Target, bacterial 8-oxo-dGTP diphosphatase: MVKVIRVVGAVIEHQGRILACRRHPDKAEGGKWEFPGGKVEPGETPQQALSREISEELDIHDAKVRDLVTRATTQSGDKRIDLACYQVDVTTLPSSSTDHDSMKWCTREQLSTLNWARADLPTVEKLTTRAATHESYSDRSKDAQR

Starting antibody Fv: VH: QVQLQQSDAELVKPGASVKISCKASGYTYKYVYMHWAKQKPEQGLEWIGYIVLENGNTKYNEKFKGKATLTADKSSSTAYMQLNSLTSEDSAVYFCKRVPLDHWGQGTTLTVSS VL: DIQMTQSPASLSVSVGETVTITCRASENIQGELAWYQQKQGKSPQLLVYAADNLMDGVPSRFSGSGSGTQYSLKINSLQSEDFGSYYCQHLYNPVETFGGGTRLEIK

Backbone model:
């Protein structure tokens, strides 16, 4: 029996670095890294669910959910995880998380050094390739150097 | 147990304003979206917009910008919708709905009659 | 804004029959579709979310399906309590448009 679980994740970027969060060791896939987020509950849009999860997990109530980065379905045991990751802007940096035992601000190159949960890998791959960046003068310069 | 209690039916004259309330109790989420919808007789549902109870942020259907103003009182868990410059086209039942997890208020009937 | 075209507008059927109601979105909504039931004089109630997930307590004779722009609600072996109005709604972007509704009446 295959269930599809709809999940959202936040790509929070600050000064060129992206937030990665490590799951508590006691949880399923404990010790693996993920983008902060959670399940989409009945009645929510994905963006509403993401705003709620950021508020609940990171205590940030003014996050602005922006463009979709990736949406991909991956297999996890007898379940499928449909993860949609969005760019999220914050004005206050998170210092703790109710769901994570570690947080790290990574350059795009540093993302590949972490042990990611399987569902988050498509987003990591998107963020670490040159094709993932939206065009700007500064962004084009960074992408050209990679 | 989640309950949404809306204010009583209103009978008003054209050109007036009305403020409809929706009080929430028994909900388990801190970060709640309170949505509003309009249903005219023999017509379907129209989404008006939402307000976030935690921070007061709003989003509106473009059709209702200028007509509806959404506010909230976080301490009483009450959302409000003010409708301005009423005409007969505003006669409808208005529902509030809580998100996450679907729960609807009982509806408030607004009749605009000269 | 994403427009939702729901059909049929009304349907007259007998207990025990099978009904399919359709909803077409003007753009790909990636499965972010909800179905509501509204009985006369009552508030709507969510039946299905994310195209094919039944709410707890909804009988298994209800099922949702679809992807992209085309979605359906199917009711097998109708019961007397299933008559009323049905609405789809997309939950894909901030302007959450409803379909026009389907009135399901006993024949």
């Amino acid at each position: 029996m295959v269930k599809v679980i709809r999940v959202v994740g936040a790509v929070i970027e600050h000064q060129g670095r992206i937030l990665a969060c490590r799951r508590h060791p006691d949880k399923a896939e404990g010790g693996k890294w993920e983008f902060p987020g959670g399940k989409v509950e009945p009645g929510e849009t994905p963006q509403q669910a993401l705003s709620r999860e950021i508020s609940e997990e990171l205590d940030i109530h003014d996050a602005k959910v922006r463009d979709l980065v990736t949406r991909a379905t991956t297999q996890s045991g007898d379940k499928r995880i449909d993860l949609a990751c969005y760019q999220v802007d914050v004005t206050t940096l998170p210092s703790s998380s109710t769901d994570h035992d570690s947080m790290k601000w990574c350059t795009r190159e540093q993302l590949s050094t972490l042990n990611w949960a399987r569902a988050d890998l498509p987003t990591v791959e998107k963020l670490t390739t040159r094709a993932a960046t939206h065009e700007s003068y500064s962004d084009r310069s960074k992408d050209a150097q990679r | 147990q989640v309950q949404l209690q809306q204010s009583d039916a209103e009978l008003v004259k054209p050109g007036a304003s009305v403020k409809i309330s929706c009080k929430a109790s028994g909900y388990t989420y801190k970060y709640v979206y309170m949505h509003w919808a309009k249903q005219k007789p023999e017509q379907g549902l129209e989404w008006i917009g939402y307000i976030v109870l935690e921070n007061g942020n709003t989003k509106y259907n473009e059709k209702f910008k200028g007509k509806a103003t959404l506010t909230a009182d976080k301490s009483s868990s009450t959302a409000y919708m003010q409708l301005n410059s009423l005409t007969s086209e505003d006669s409808a039942v208005y529902f509030c709905k809580r998100v996450p997890l679907d729960h609807w208020g009982q509806g408030t009937t607004l009749t605009v009659s000269s | 804004d994403i427009q939702m075209t729901q059909s049929p507008a009304s349907l007259s059927v007998s207990v025990g029959e099978t009904v399919t109601i359709t909803c077409r979105a003007s753009e790909n909504i990636q499965g972010e579709l909800a179905w509501y039931q509204q009985k006369q004089g009552k508030s709507p109630q969510l039946l299905v979310y994310a195209a094919d997930n039944l709410m707890d307590g909804v009988p298994s004779r209800f099922s949702g399906s679809g992807s992209g722009t085309q979605y359906s609600l199917k009711i097998n072996s109708l019961q007397s309590e299933d008559f009323g109005s049905y609405y789809c709604q997309h939950l894909y972007n901030p302007v959450e448009t409803f379909g026009g509704g389907t009135r399901l009446e006993i024949k």

The site comprised a loop (E41 to T45), the following helix (P46, Q47, Q48, S51, R52, S55), strand residues R6 and R71, and loop residue H61. Binder residues are marked HC or LC for heavy or light chain and numbered sequentially along each; unmarked residues are the target's. All structures and binding outcomes were computed, and none came from an assay.

HC D102W/LC Y92F/LC E96P greatly weakened predicted binding relative to the starting design, which remained the incumbent. LC E96 had touched T45 and hydrogen-bonded to Q48, while the other two positions only grazed the target. Proline cannot make that bond, a plausible cost, but the candidate had no reliable pose to confirm it.

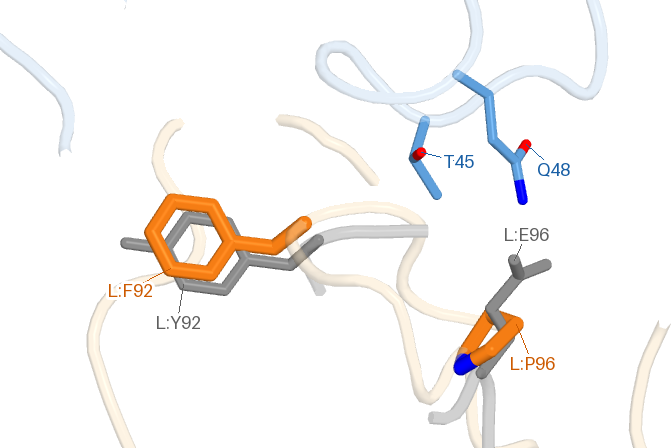
LC Y92F/LC E96P, with old side chains in gray, new ones in orange, and target T45 and Q48 in blue. Each close-up shows one of several predicted models, with close polar atoms joined by dashes; the text counts only contacts that most of the models share.

HC Y33F/HC L101G was predicted to stabilize binding and became the incumbent. HC F33 still lay against Q48 without the hydroxyl. HC G101 kept the backbone hydrogen bond to P42, although packing on P42 by this position and LC L46 disappeared. Neither hydroxyl nor leucine seemed necessary, but the contacts did not explain the gain.

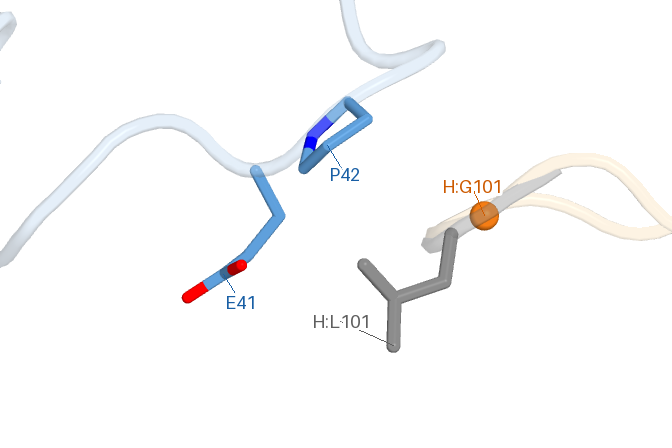
HC L101G beside target E41 and P42.

HC G101L/LC Y92R weakened modelled binding and was dropped. The restored leucine and LC L46 again rested on P42, while LC R92, like the tyrosine, only brushed T45. Together with the previous candidate, this suggested that glycine suited HC 101 despite its sparser contacts, though neither comparison isolated it.

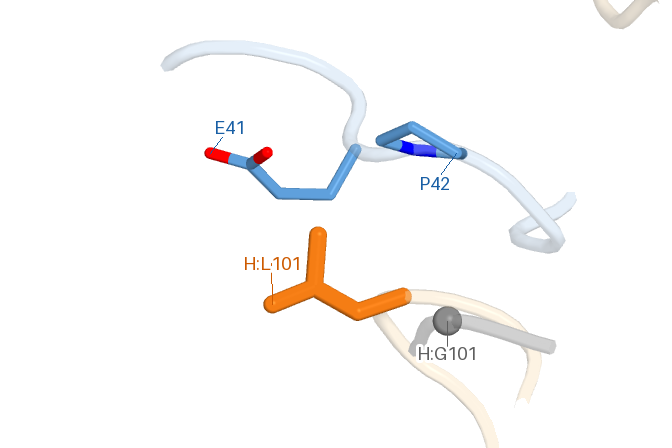
HC G101L beside target E41 and P42.

The HC Y31L/LC Q30E candidate was about level with the incumbent in predicted binding and was not kept. Leucine held S51 and S55 but lost R52, while LC E30 settled against the oppositely charged R71. HC F33 gained S51 and HC P100 lost E41, so gains and losses may have cancelled.

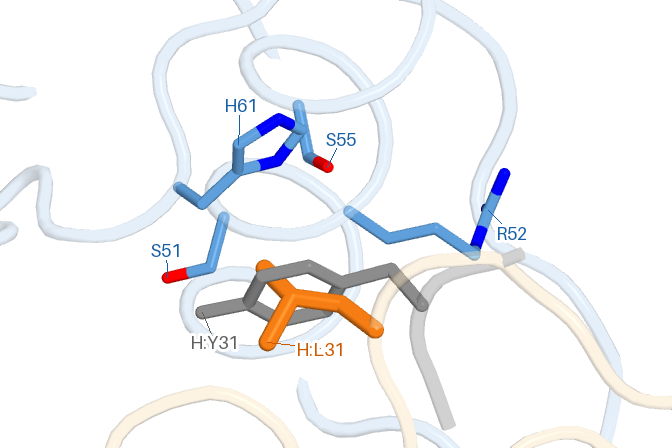
HC Y31L with target S51, R52, S55 and H61.

With HC E54L/HC V99T, computed binding was enhanced, and both replacements were carried forward. HC L54 lay against H61 as glutamate had; HC T99 kept G43 but left E44. Leucine may have avoided the cost of partly burying a charge, or threonine may have suited the polar loop; their contributions were not separated.

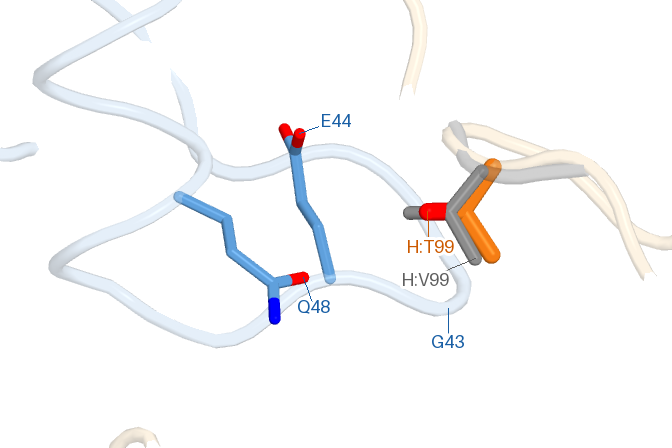
HC V99T with target G43, E44 and Q48.

For HC Y31L/HC V32P, the prediction was weaker binding, so the incumbent stood. Leucine retained S51, R52 and S55, and HC 32 stayed off the target. LC Q30 lost its hydrogen bond to R71, although HC K30 reached E56 and the LC Y92 backbone bonded to Q47. Losing the aromatic ring or constraining the loop with proline could have contributed.

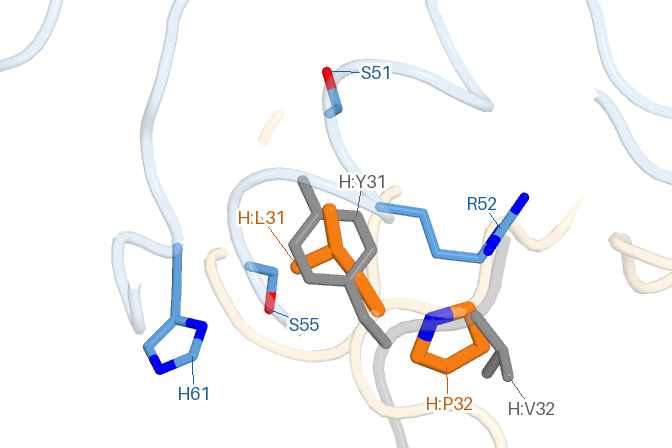
HC Y31L/HC V32P with target S51, R52, S55 and H61.

HC Y31L/LC N53Q/LC P94D was destabilizing for modelled binding and was set aside. Leucine kept only S55, and LC 53 shifted from grazing K3 to grazing V4. LC D94 hydrogen-bonded to T45 and Q48 and touched Q47, but LC L91 lost G43 and LC E96 lost T45. The lost packing may have outweighed the new bonds.

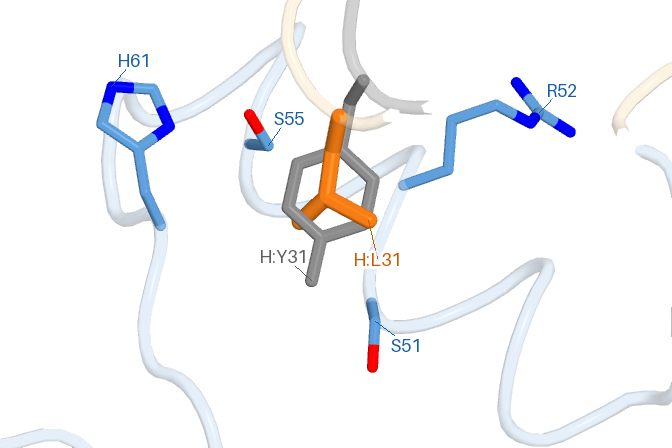
HC Y31L near target S51, R52, S55 and H61.

HC Y31L/LC A51H/LC P94D weakened predicted binding and was also discarded. LC 51 made no lasting contact as either residue. The aspartate's bonds and the packing losses recurred, and a new salt bridge from HC K30 to D59 evidently did not compensate. The repetition pointed toward the shared replacements.

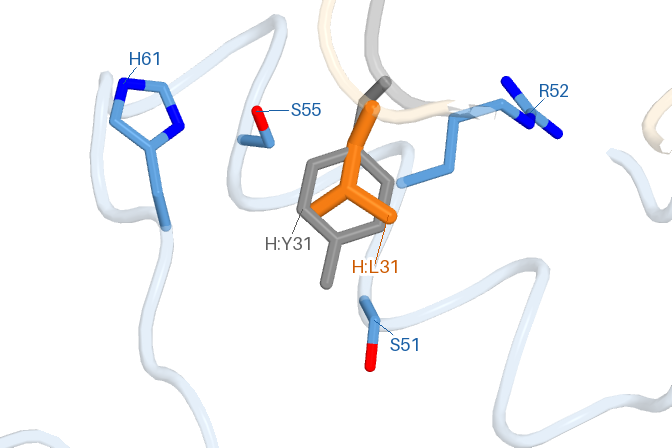
HC Y31L alongside target S51, R52, S55 and H61.

HC Y31L/LC Q30E, now on the background carrying HC L54 and HC T99, was a weaker predicted binder than the incumbent and was dropped. LC E30 formed a salt bridge with R71, but leucine lost S51 and HC Y50 lost Q48. The same pair had been roughly neutral earlier, so its effect appeared to depend on its surroundings.

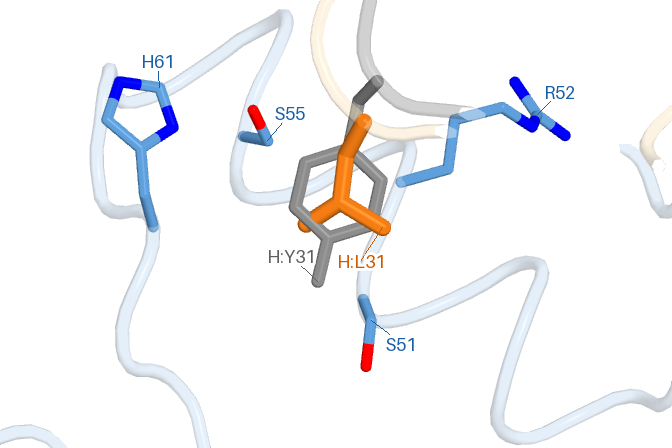
HC Y31L and target S51, R52, S55 and H61.

With HC P100I/LC N93L, computed binding was greatly diminished, and the incumbent held. HC P100 had rested against E41 and R52, whereas LC N93 only skimmed T45 and Q47. No dependable pose emerged. Losing a rigid ring that spanned the target's loop and helix seemed the likelier cause.

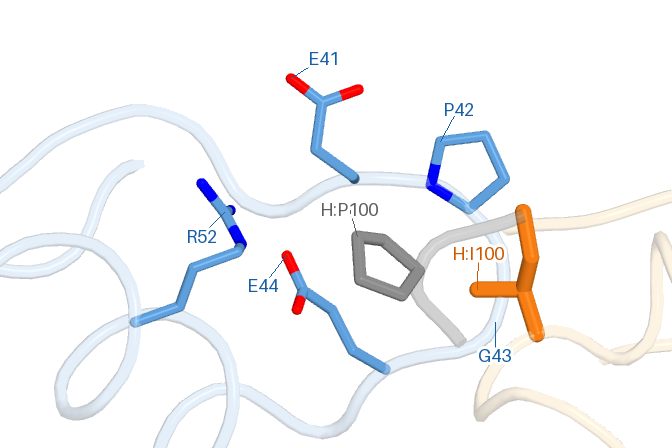
HC P100I, laid onto the earlier design's pose, with target E41 to E44 and R52.

HC F33Y/LC A50P left predicted binding far weaker than the incumbent's and was rejected. Tyrosine added a hydrogen bond to the Q48 backbone, proline kept alanine's contact with R6, and LC Y49 bonded to the E44 backbone. However, HC Y50 lost packing on Q48, LC Q30 on R71 and LC L91 on T45, suggesting a poorer overall fit despite the added bonds.

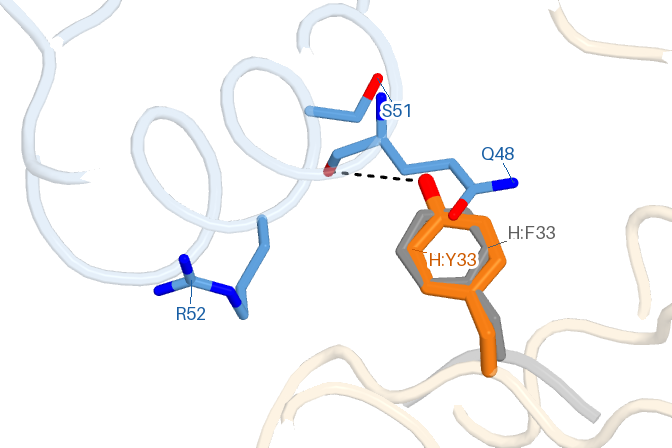
HC F33Y with target Q48, S51 and R52.

HC N55R/LC P94L was computed to be strongly destabilizing for binding and was not kept. Arginine touched H61 but lacked asparagine's hydrogen bond to its backbone. LC L94 lost proline's faint contact with Q47, and LC Q30 no longer packed against R71. A short amide probably fitted the H61 backbone better than a long, charged side chain.

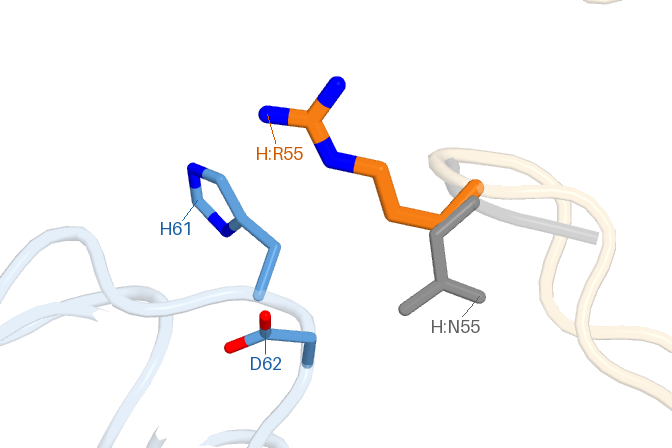
HC N55R with target H61 and D62.

HC F33R/LC A50W/LC L91T sharply weakened predicted binding, leaving the incumbent in place. The original residues had contacted Q48, R6, and G43 with T45, respectively. The candidate could not be placed with confidence, so added charge, added bulk and lost hydrophobic packing all remained possible causes.

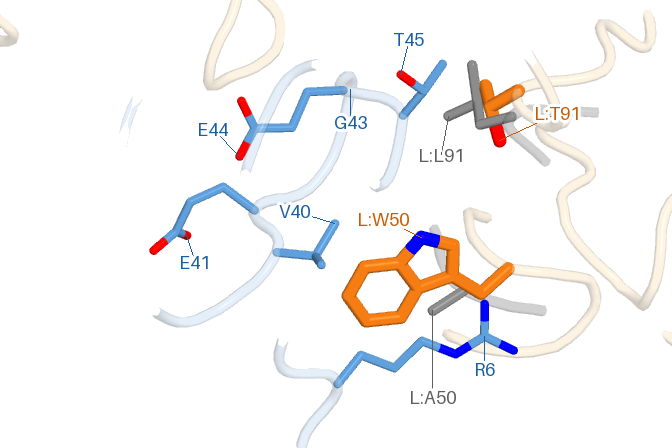
LC A50W/LC L91T with target R6, V40, E41 and G43 to T45.

The LC Y49W/LC L91I/LC P94K candidate differed little from the incumbent in modelled binding and was not adopted. The larger tryptophan extended from P42 to V40 and E41, isoleucine traded G43 for E44 while keeping T45, and lysine made no lasting contact. Losses elsewhere, including the salt bridge from LC E32 to R71, may have offset the wider coverage.

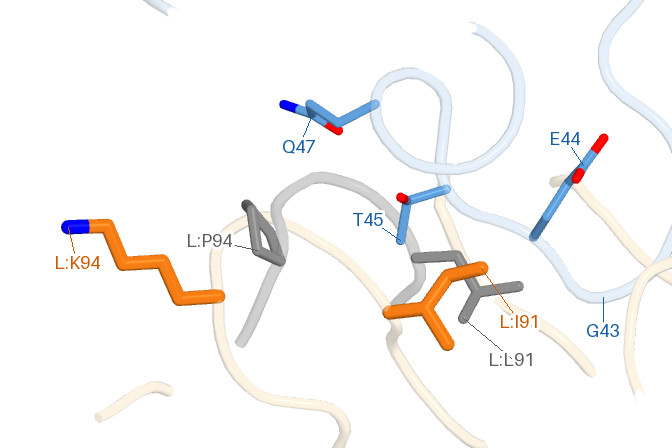
LC L91I/LC P94K with target G43, E44, T45 and Q47.

With LC N53W/LC E96N, predicted binding was greatly diminished, and the incumbent stayed. Tryptophan gained packing on K3 and V4, but the shorter LC N96 scarcely reached T45 and Q48 and lost the hydrogen bond. As with LC E96P, this suggested that glutamate's reach or charge mattered here.

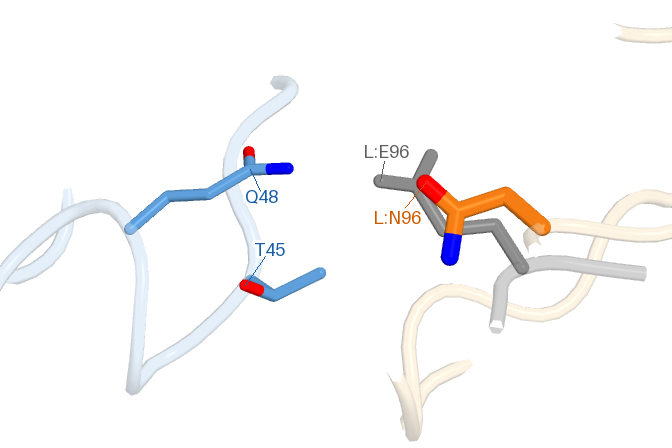
LC E96N with target T45 and Q48.

LC Q30E/LC P94D/LC V95P improved predicted binding and became the incumbent. LC D94 hydrogen-bonded to Q48, where proline had only grazed Q47. LC E30 lost glutamine's hydrogen bond and hardly met R71, so the contacts gave no support to charge pairing as the reason. LC 95 remained off the target, but proline there may have steadied the loop. Unlike the earlier LC P94D candidates, this one retained HC Y31.

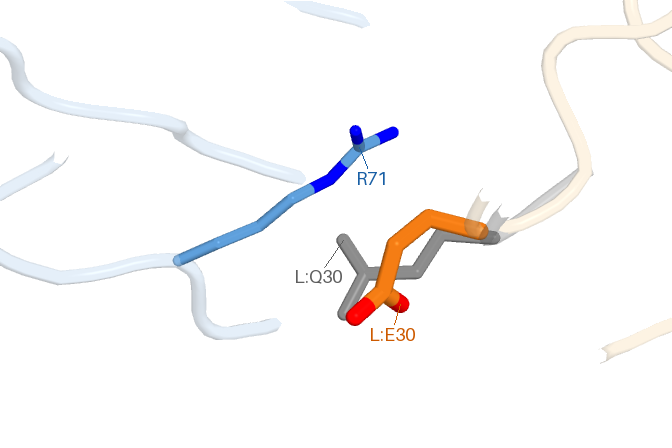
LC Q30E beside target R71.

HC P100A/LC E30G was strongly destabilizing for computed binding and was discarded. HC P100 had contacted E41, E44 and R52, while LC E30 was marginal. No trustworthy pose was found, as with HC P100I, which again implicated the proline, although glycine could also have loosened the LC loop.

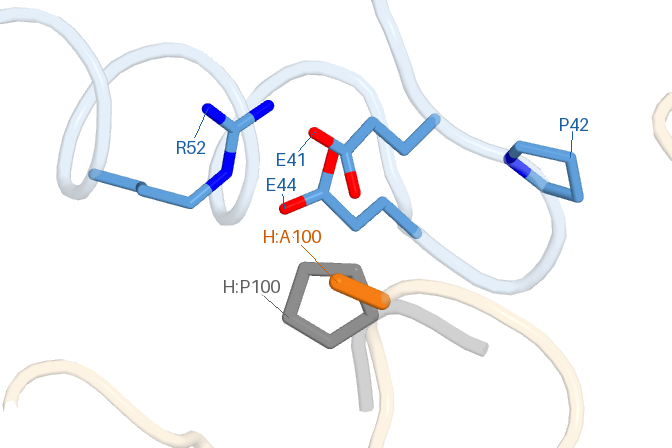
HC P100A with target E41, P42, E44 and R52.

The best design carried HC Y33F/HC E54L/HC V99T/HC L101G and LC Q30E/LC P94D/LC V95P. It was predicted to bind far better than the start, with a confidently modelled interface.

Final sequence: VH: QVQLQQSDAELVKPGASVKISCKASGYTYKYVFMHWAKQKPEQGLEWIGYIVLLNGNTKYNEKFKGKATLTADKSSSTAYMQLNSLTSEDSAVYFCKRTPGDHWGQGTTLTVSS VL: DIQMTQSPASLSVSVGETVTITCRASENIEGELAWYQQKQGKSPQLLVYAADNLMDGVPSRFSGSGSGTQYSLKINSLQSEDFGSYYCQHLYNDPETFGGGTRLEIK

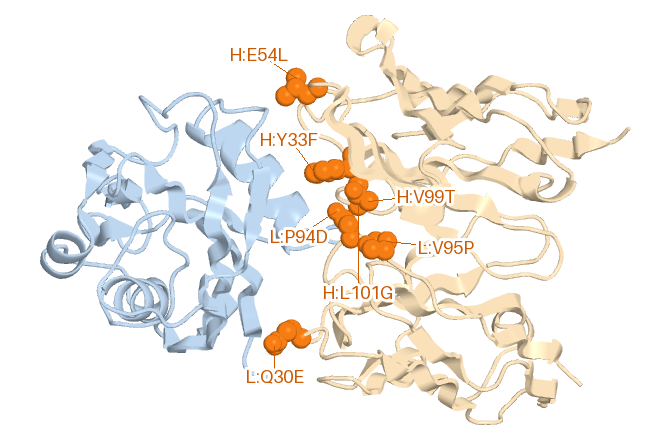
The final complex, with the target in pale blue, the binder in pale orange, and side chains that differ from the start as orange spheres.

Because replacements always came in groups, the preferences at single positions remained inferences. At the target's loop, the predictions favored proline at HC 100 against E41, E44 and R52, flanked by threonine on G43 and a glycine bonded through its backbone to P42. LC Y49, LC M55 and LC L91 supplied further packing. Along the helix they favored aromatics, with HC Y31 over S51, R52 and S55, and HC F33 and HC Y50 against Q48, which also hydrogen-bonded to the acidic LC D94 and LC E96. At H61 they favored hydrophobic HC L54 beside the short amide of HC N55. LC E32, never varied, paired with R6 and R71, and the small LC A50 lay against R6.

The predictions disfavored candidates that replaced HC P100, HC N55 or LC E96, put proline or tryptophan at LC 50, or, in most backgrounds, put leucine at HC 31. Added contacts elsewhere did not make up for disturbing these positions.